# Designing a nanobody against a thioredoxin from Natronoarchaeaceae

How can a binder grip a surface that sets an exposed tryptophan beside acidic side chains and open loop backbone? The ring offers nonpolar surface to bury, but any polar group buried with it needs a partner to replace water. This is the problem posed by our target, a thiol-disulfide isomerase or thioredoxin from Natronoarchaeaceae. A structure prediction model supplies every structure and binding outcome here, and none has been measured.

Target sequence: MTVTLKDFYADWCGPCKTQDPILEEIEEEWEDRFDLEKVNVDEQQDIANEYQVRSLPTLIVENEDGIVERFVGVTQREDIEDALESAGA

Starting nanobody: EVQLVESGGGLVQAGGSLGLSCSASGLIFPPIIMGWYRQAPGKQREFVARIFIDGSTEYADTVKGRFTISRDNAKNTVYLQMNSLKPEDTAVYYCSSVDWDMAFYWGQGTLVTVSS

Computed backbone of the complex, before any changes:
Amino acid sequence: MTVTLKDFYADWCGPCKTQDPILEEIEEEWEDRFDLEKVNVDEQQDIANEYQVRSLPTLIVENEDGIVERFVGVTQREDIEDALESAGA
Amino acid sequence: EVQLVESGGGLVQAGGSLGLSCSASGLIFPPIIMGWYRQAPGKQREFVARIFIDGSTEYADTVKGRFTISRDNAKNTVYLQMNSLKPEDTAVYYCSSVDWDMAFYWGQGTLVTVSS
């Protein structure tokens, strides 16, 4: 099962900067168990629209079956890790 | 319902100037950020300029020195003064706003055509 964490962000988003180190720690510890995909909503508006992202930061955990979890706002490590495990990571 | 309405687009000759404006309605407080993006045919939308509620500004390298962004917080309006226009500036220009909870909104766009 391929597990992807999509991180929707923008350069103007202050709270996204709070979210970044949390994601970096998870990525380092989980290594190849999931893929981190960063989506800049100002550059990739079509992807943001497809996922109906309207505020930032937004995290989406998905696998081959679809969206497993969506988080709006700064999300703590424990919640993200639970979603990754639920997706099969 | 937040609505952004752009105006000021049109046809202008290279080397000319054009001013865009955008009014935001449906807001209780002035947006934390207002800005401009543009999309040329066949390209992705790109950042042009933004202005924060404290008056600080950021510009894309391709427009620095030629474009000036300003805002009127009492009117919830953002302006883009475009000088020394080039054919490469031809695009649909989109107004954007970001409120205090990081929700973002876009206008419908206004076409700017710069003829050589």
């Amino acid at each position: 099962m391929t597990v992807t964490l999509k991180d929707f962000y923008a350069d103007w988003c202050g709270p996204c900067k709070t979210q970044d180190p949390i994601l970096e720690e998870i990525e380092e510890e989980w290594e190849d168990r999931f893929d981190l995909e960063k989506v800049n909503v100002d550059e990739q508006q079509d992807i943001a629209n497809e996922y109906q992202v309207r505020s930032l930061p937004t995290l989406i955990v998905e696998n081959e079956d679809g969206i497993v979890e969506r988080f709006v706002g700064v999300t703590q490590r424990e919640d993200i890790e639970d979603a990754l495990e639920s997706a099969g990571a | 319902e937040v609505q952004l309405v752009e105006s000021g687009g049109g046809l202008v000759q290279a080397g000319g100037s054009l001013g865009l404006s955008c009014s935001a309605s449906g807001l209780i407080f002035p947006p934390i950020i207002m800005g401009w993006y543009r999309q040329a045919p066949g390209k992705q939308r790109e950042f042009v300029a933004r202005i924060f509620i404290d008056g600080s500004t950021e510009y894309a390298d391709t427009v620095k020195g030629r474009f000036t962004i300003s805002r009127d917080n009492a009117k919830n309006t953002v302006y883009l003064q475009m000088n020394s226009l080039k054919p490469e500036d031809t695009a649909v220009y989109y107004c954007s706003s970001v409120d205090w909870d990081m929700a973002f909104y876009w206008g419908q766009g206004t076409l700017v055509t710069v003829s050589s």

Residues are numbered sequentially along each chain, without an antibody numbering scheme. At the start, the nanobody's I33 (CDR1) and V98, M102 and F104 (CDR3) lie against target W12. Binder M102 and F104 also make backbone hydrogen bonds to target L56 and R54, respectively. Binder R50 (CDR2) forms a salt bridge with target D42, while framework residues Y37 and R45 hydrogen-bond to target D42 and Q45. Each variant makes its substitutions in the current lead, initially this design, and is compared with it.

1. M102V/F104E is predicted to impair binding severely. Both CDR3 residues originally touch target W12 and L56, and the variant has no reliable pose. Valine shortens one nonpolar side chain and glutamate charges the other, so either could be responsible.

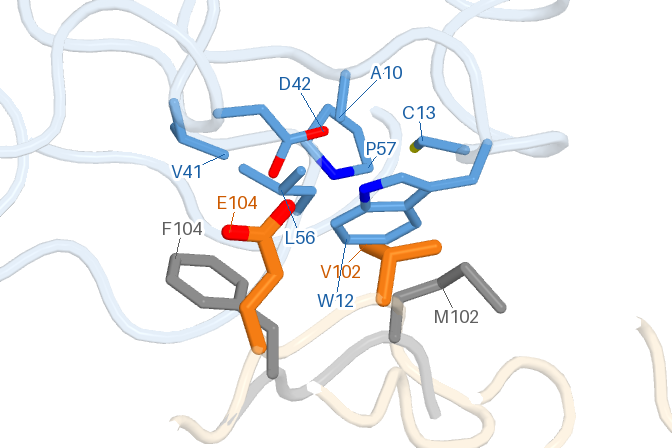
M102V/F104E laid onto the earlier pose near target W12, C13, V41 and L56, with old side chains gray, new ones orange and target residues blue. In every panel, a dashed line is a polar contact in that particular model; a bond that most other predictions lack is treated as absent in the text.

2. D101R/F104M is predicted to improve binding and becomes the current lead. In CDR3, M104 keeps the backbone bond to target R54 and contact with W12, S55 and L56, but gives up V41 and V53. R101 only grazes the target, as aspartate did. Binder F52 now reaches W12, while binder R45 loses its hydrogen bond to Q45. Flexible methionine may fit better, or arginine may suit this acidic protein; their effects cannot be separated.

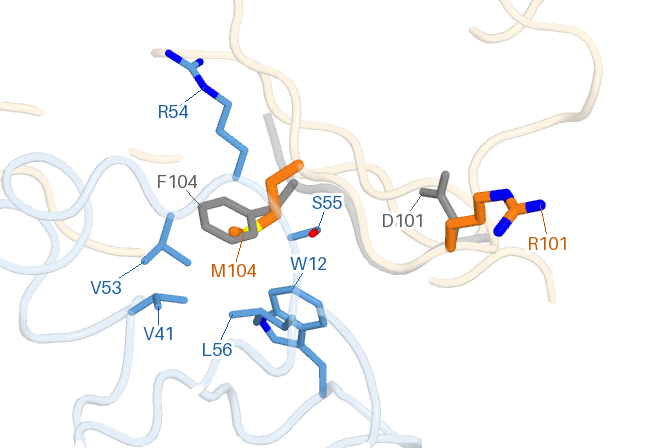
D101R/F104M with target W12, V41, V53 and R54 to L56.

3. V98W is predicted to impair binding greatly. The CDR3 valine rests against target W12, and with tryptophan there the complex cannot be placed with confidence. A second indole probably needs more room than is available.

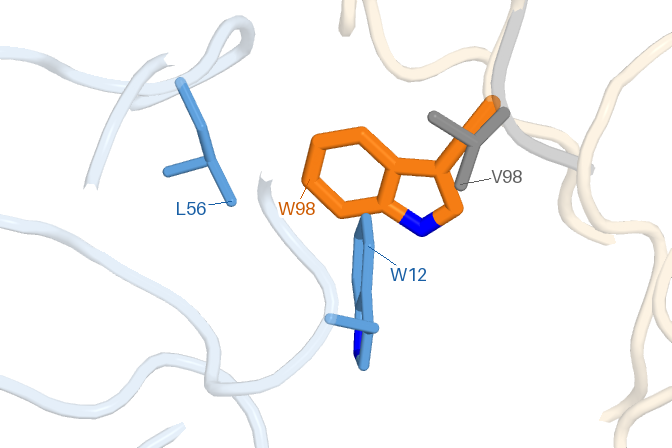
V98W beside target W12 and L56.

4. For F52W/V98L, the prediction is strongly impaired binding. Binder F52 in CDR2 and V98 both touch target W12, and enlarging them together leaves no dependable pose. Crowding is plausible, but cannot be assigned to either one.

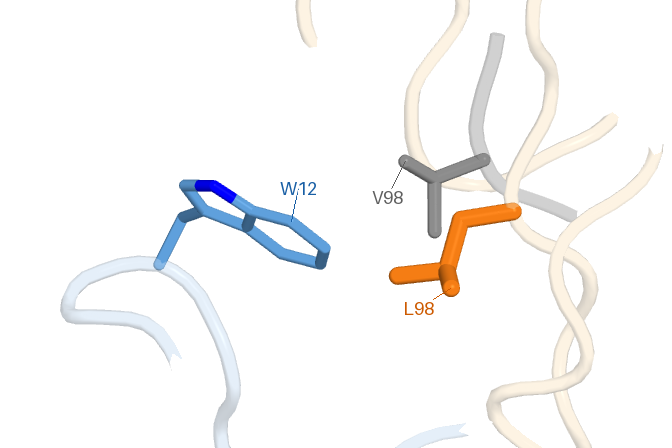
V98L beside target W12.

5. V98I/R101N is predicted to impair binding. I98 still meets target W12, and N101 brushes L56, where arginine brushed both S55 and L56. Framework Q44 gains contact and a hydrogen bond with target D46, evidently too little to offset the added bulk, the lost charge or both.

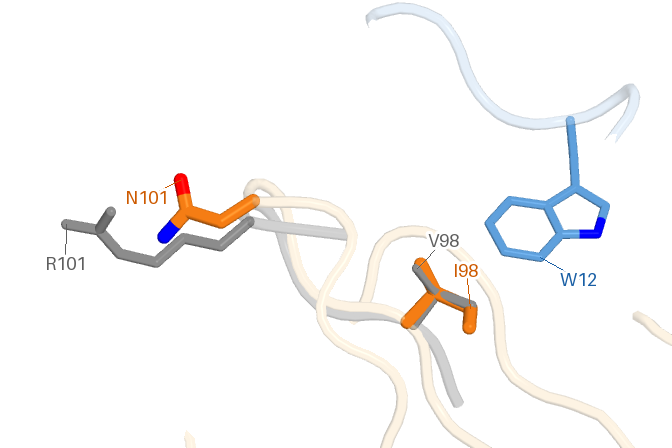
V98I/R101N, shown with target W12.

6. V98I alone is also predicted to impair binding, so the previous result need not involve position 101. Contact with target W12 persists and binder Q44 again bonds to D46, but binder M104 loses contact with S55. Even one extra carbon may nudge CDR3 out of its preferred fit.

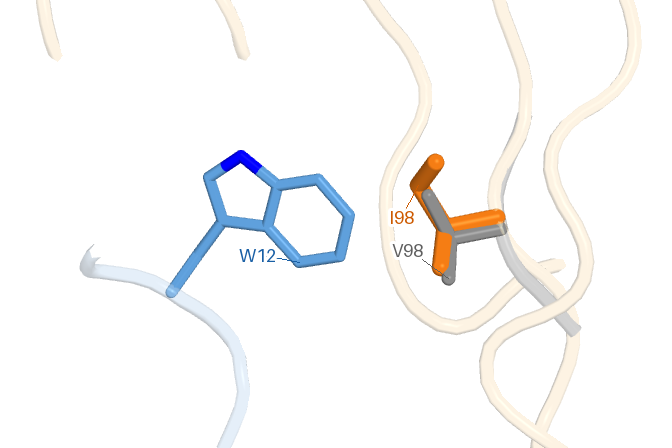
V98I against target W12.

7. With V98T, binding is predicted to be greatly impaired. Threonine still touches target W12, so the contacts alone do not explain this. It closely matches valine in shape but swaps a methyl for a hydroxyl, which may be costly to remove from water. Position 98 appears sensitive to polarity as well as size.

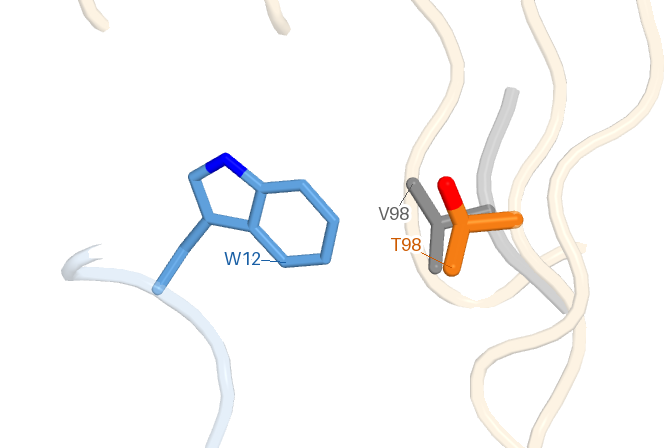
V98T next to target W12.

8. V98L/M102I is predicted to impair binding heavily. The lead's V98 touches target W12, and its M102 spans W12, C13, P15 and L56; the variant yields no trustworthy pose. Both replacements are nonpolar, which suggests that shape matters, though either might be at fault.

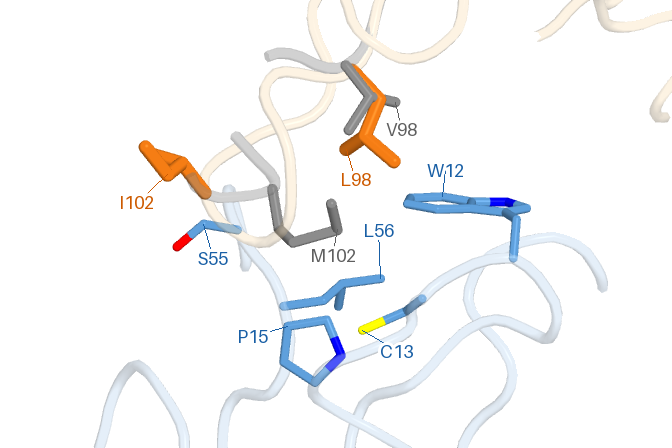
V98L/M102I laid onto the earlier pose, with target W12, C13, P15 and L56.

9. A103T is predicted to improve binding and joins D101R/F104M in the current lead. The CDR3 alanine hardly reaches target R54 and S55, whereas threonine hydrogen-bonds to S55. A hydroxyl with a partner probably accounts for the gain, which comes despite lost contacts between binder M104 and target S55 and between binder W106 and target Q45.

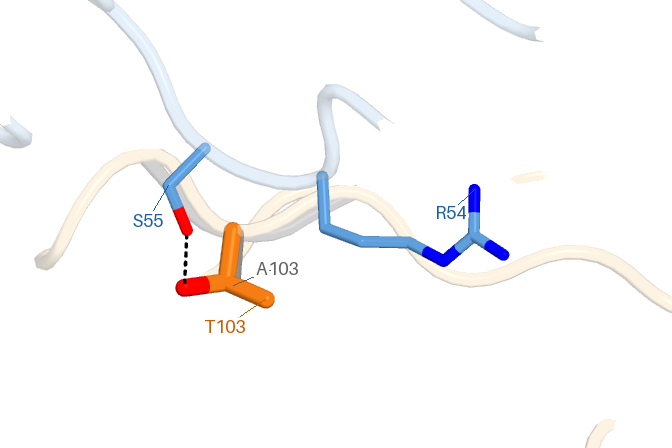
A103T alongside target R54 and S55.

10. The pair R50I/M102Y is predicted to impair binding. Like arginine, I50 touches target W12, but it cannot form the salt bridge to D42. Y102 retains W12, C13, P15 and the backbone bond to L56, yet no longer packs against L56. Binder R45 also slips off target Q45. Either substitution could carry the cost.

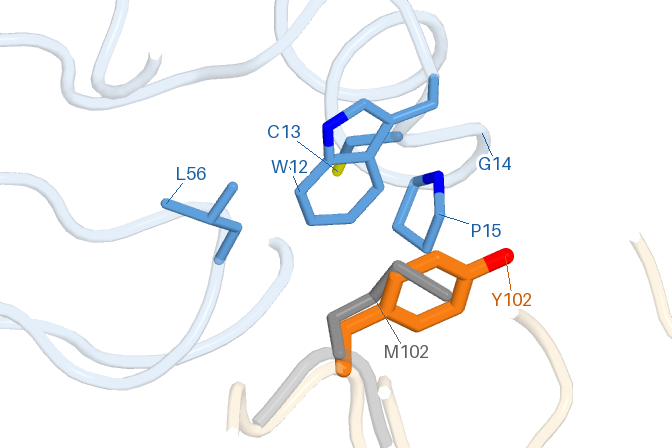
M102Y among target W12, C13, P15 and L56.

11. T103L is predicted to impair binding. Leucine lies against target R54 and S55 but has no hydroxyl to bond with S55. At this polar spot, added nonpolar contact seems a poor exchange for the hydrogen bond.

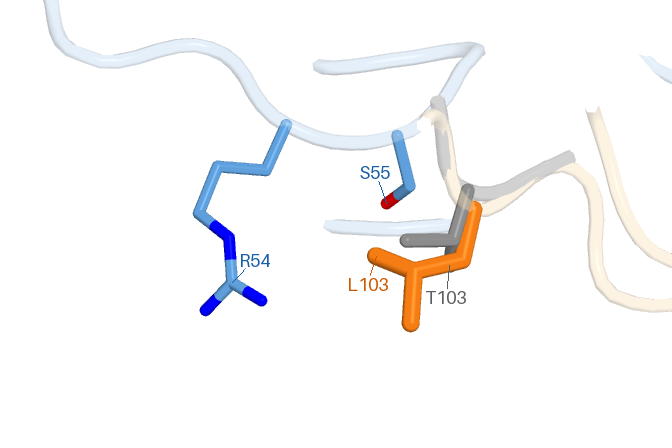
T103L beside target R54 and S55.

12. R50Y by itself is predicted to impair binding severely. The CDR2 tyrosine keeps contact with target W12 but loses the salt bridge to D42. Both replacements of R50 thus point to the value of that charge pair. The steeper fall here may reflect an awkward fit of the ring, although the contacts do not show one.

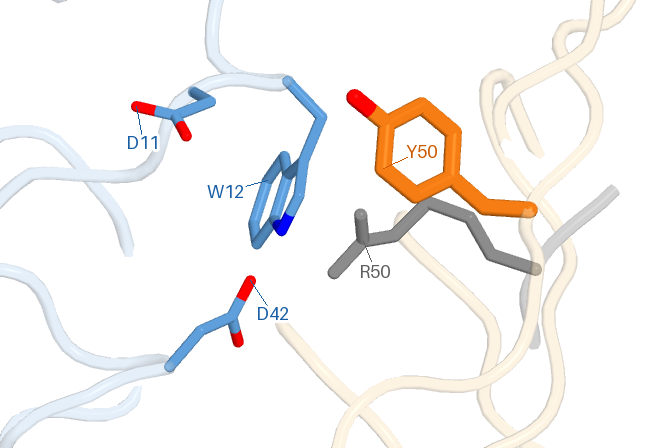
R50Y near target D11, W12 and D42.

13. I32F is predicted to improve binding and is carried into the current lead. The CDR1 isoleucine has no persistent target contact, and phenylalanine just reaches W12. So light a touch hardly explains the gain; the ring may shield the edge of W12 or steady its own loop.

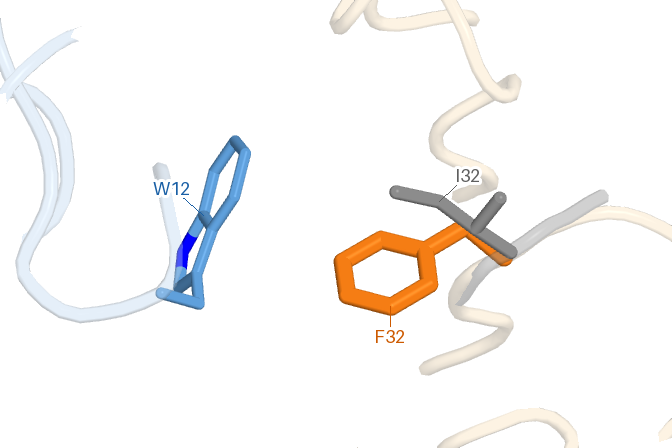
I32F near target W12.

14. For F32W/R101T, impaired binding is predicted. Binder W32 lies more fully against target W12 than phenylalanine does, while T101, like arginine, only skims L56. The larger ring or the lost positive charge could be responsible. More contact with W12 does not guarantee a better design.

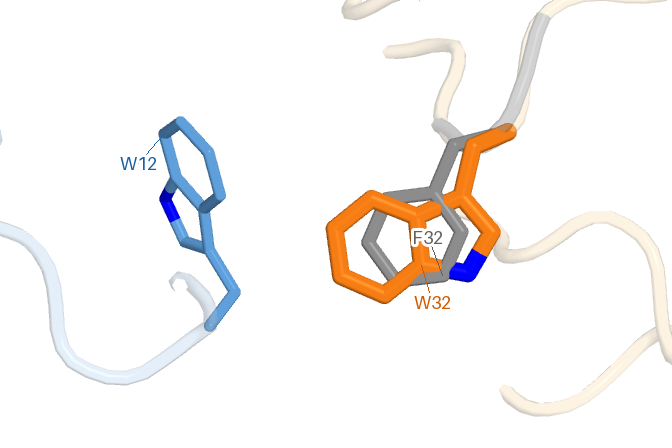
F32W with target W12.

15. M102E is predicted to impair binding sharply. The backbone bond to target L56 and contact with P15 survive, but packing against W12, C13 and L56 disappears. A carboxylate is probably ill-suited to this nonpolar patch, and the backbone bond alone does not compensate.

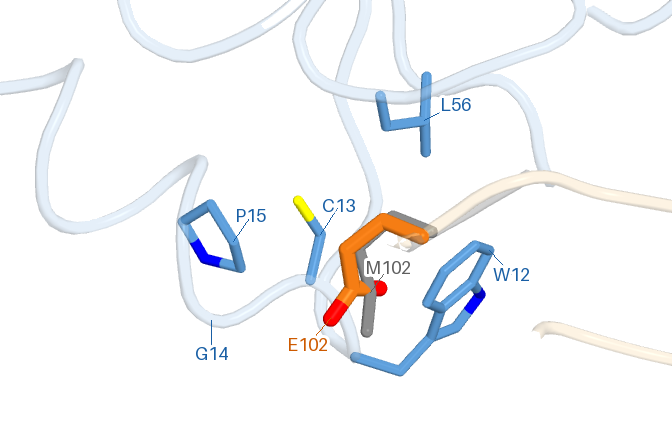
M102E with target W12, C13, P15 and L56.

16. T103F is predicted to impair binding. Phenylalanine rests on target S55 without the hydrogen bond, and binder M104 gains contact with V53. As with leucine, a larger nonpolar group appears unable to stand in for threonine's hydroxyl.

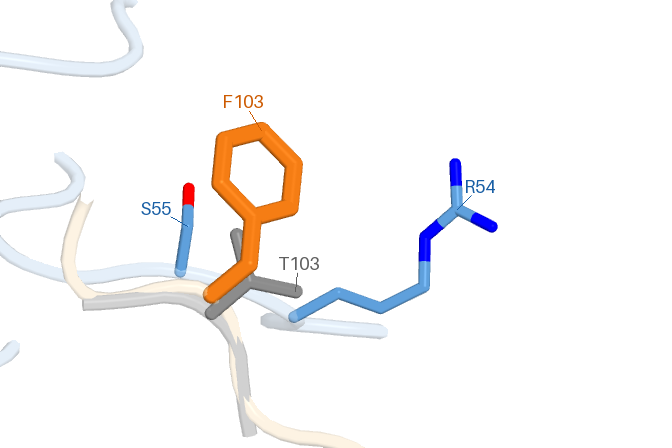
T103F beside target R54 and S55.

17. With F52D, the prediction is impaired binding. The CDR2 phenylalanine lies against target W12, whereas aspartate makes no lasting target contact. The likely cost is lost nonpolar cover for the indole, perhaps compounded by negative charge near an acidic target.

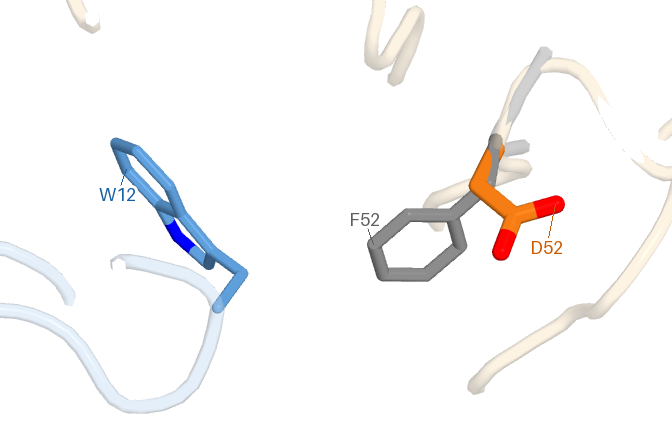
F52D near target W12.

The best design overall is variant 13, which carries I32F/D101R/A103T/F104M. It is predicted to improve binding greatly over the starting nanobody, and its modelled interface is confident.

Final sequence: EVQLVESGGGLVQAGGSLGLSCSASGLIFPPFIMGWYRQAPGKQREFVARIFIDGSTEYADTVKGRFTISRDNAKNTVYLQMNSLKPEDTAVYYCSSVDWRMTMYWGQGTLVTVSS

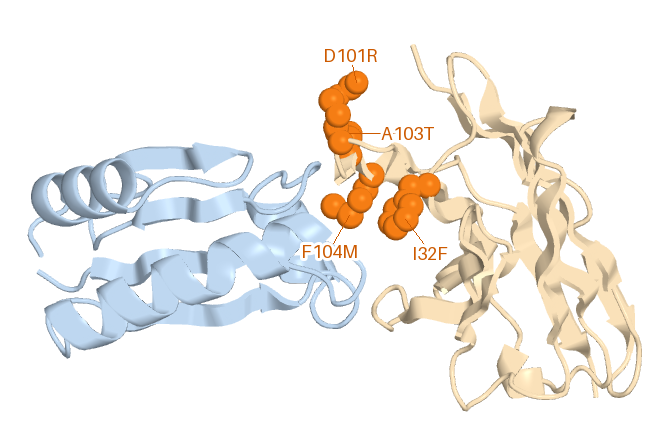
The final complex, with the target pale blue, the binder pale orange and the side chains of I32F/D101R/A103T/F104M as orange spheres.

The predictions favor a binder that fits closely around target W12, using I33, R50, F52, V98, M102 and M104. Position 98 needs a small nonpolar side chain, with valine the best of those tried. Position 102 suits methionine, which also covers target C13, P15 and L56. Phenylalanine is favored at 52, and at 32 on the rim. M104 and R101 are favored as a pair, with their separate contributions unknown.

Around this core, the predictions favor specific polar partners: binder R50 for target D42, T103 for S55, and the backbones of 102 and 104 for L56 and R54. Framework Y37 also bonds to D42, though it was never varied. They argue against extra bulk or a hydroxyl at 98, acidic side chains at 52 or 102, large nonpolar groups at 103, and giving up the salt bridge at 50.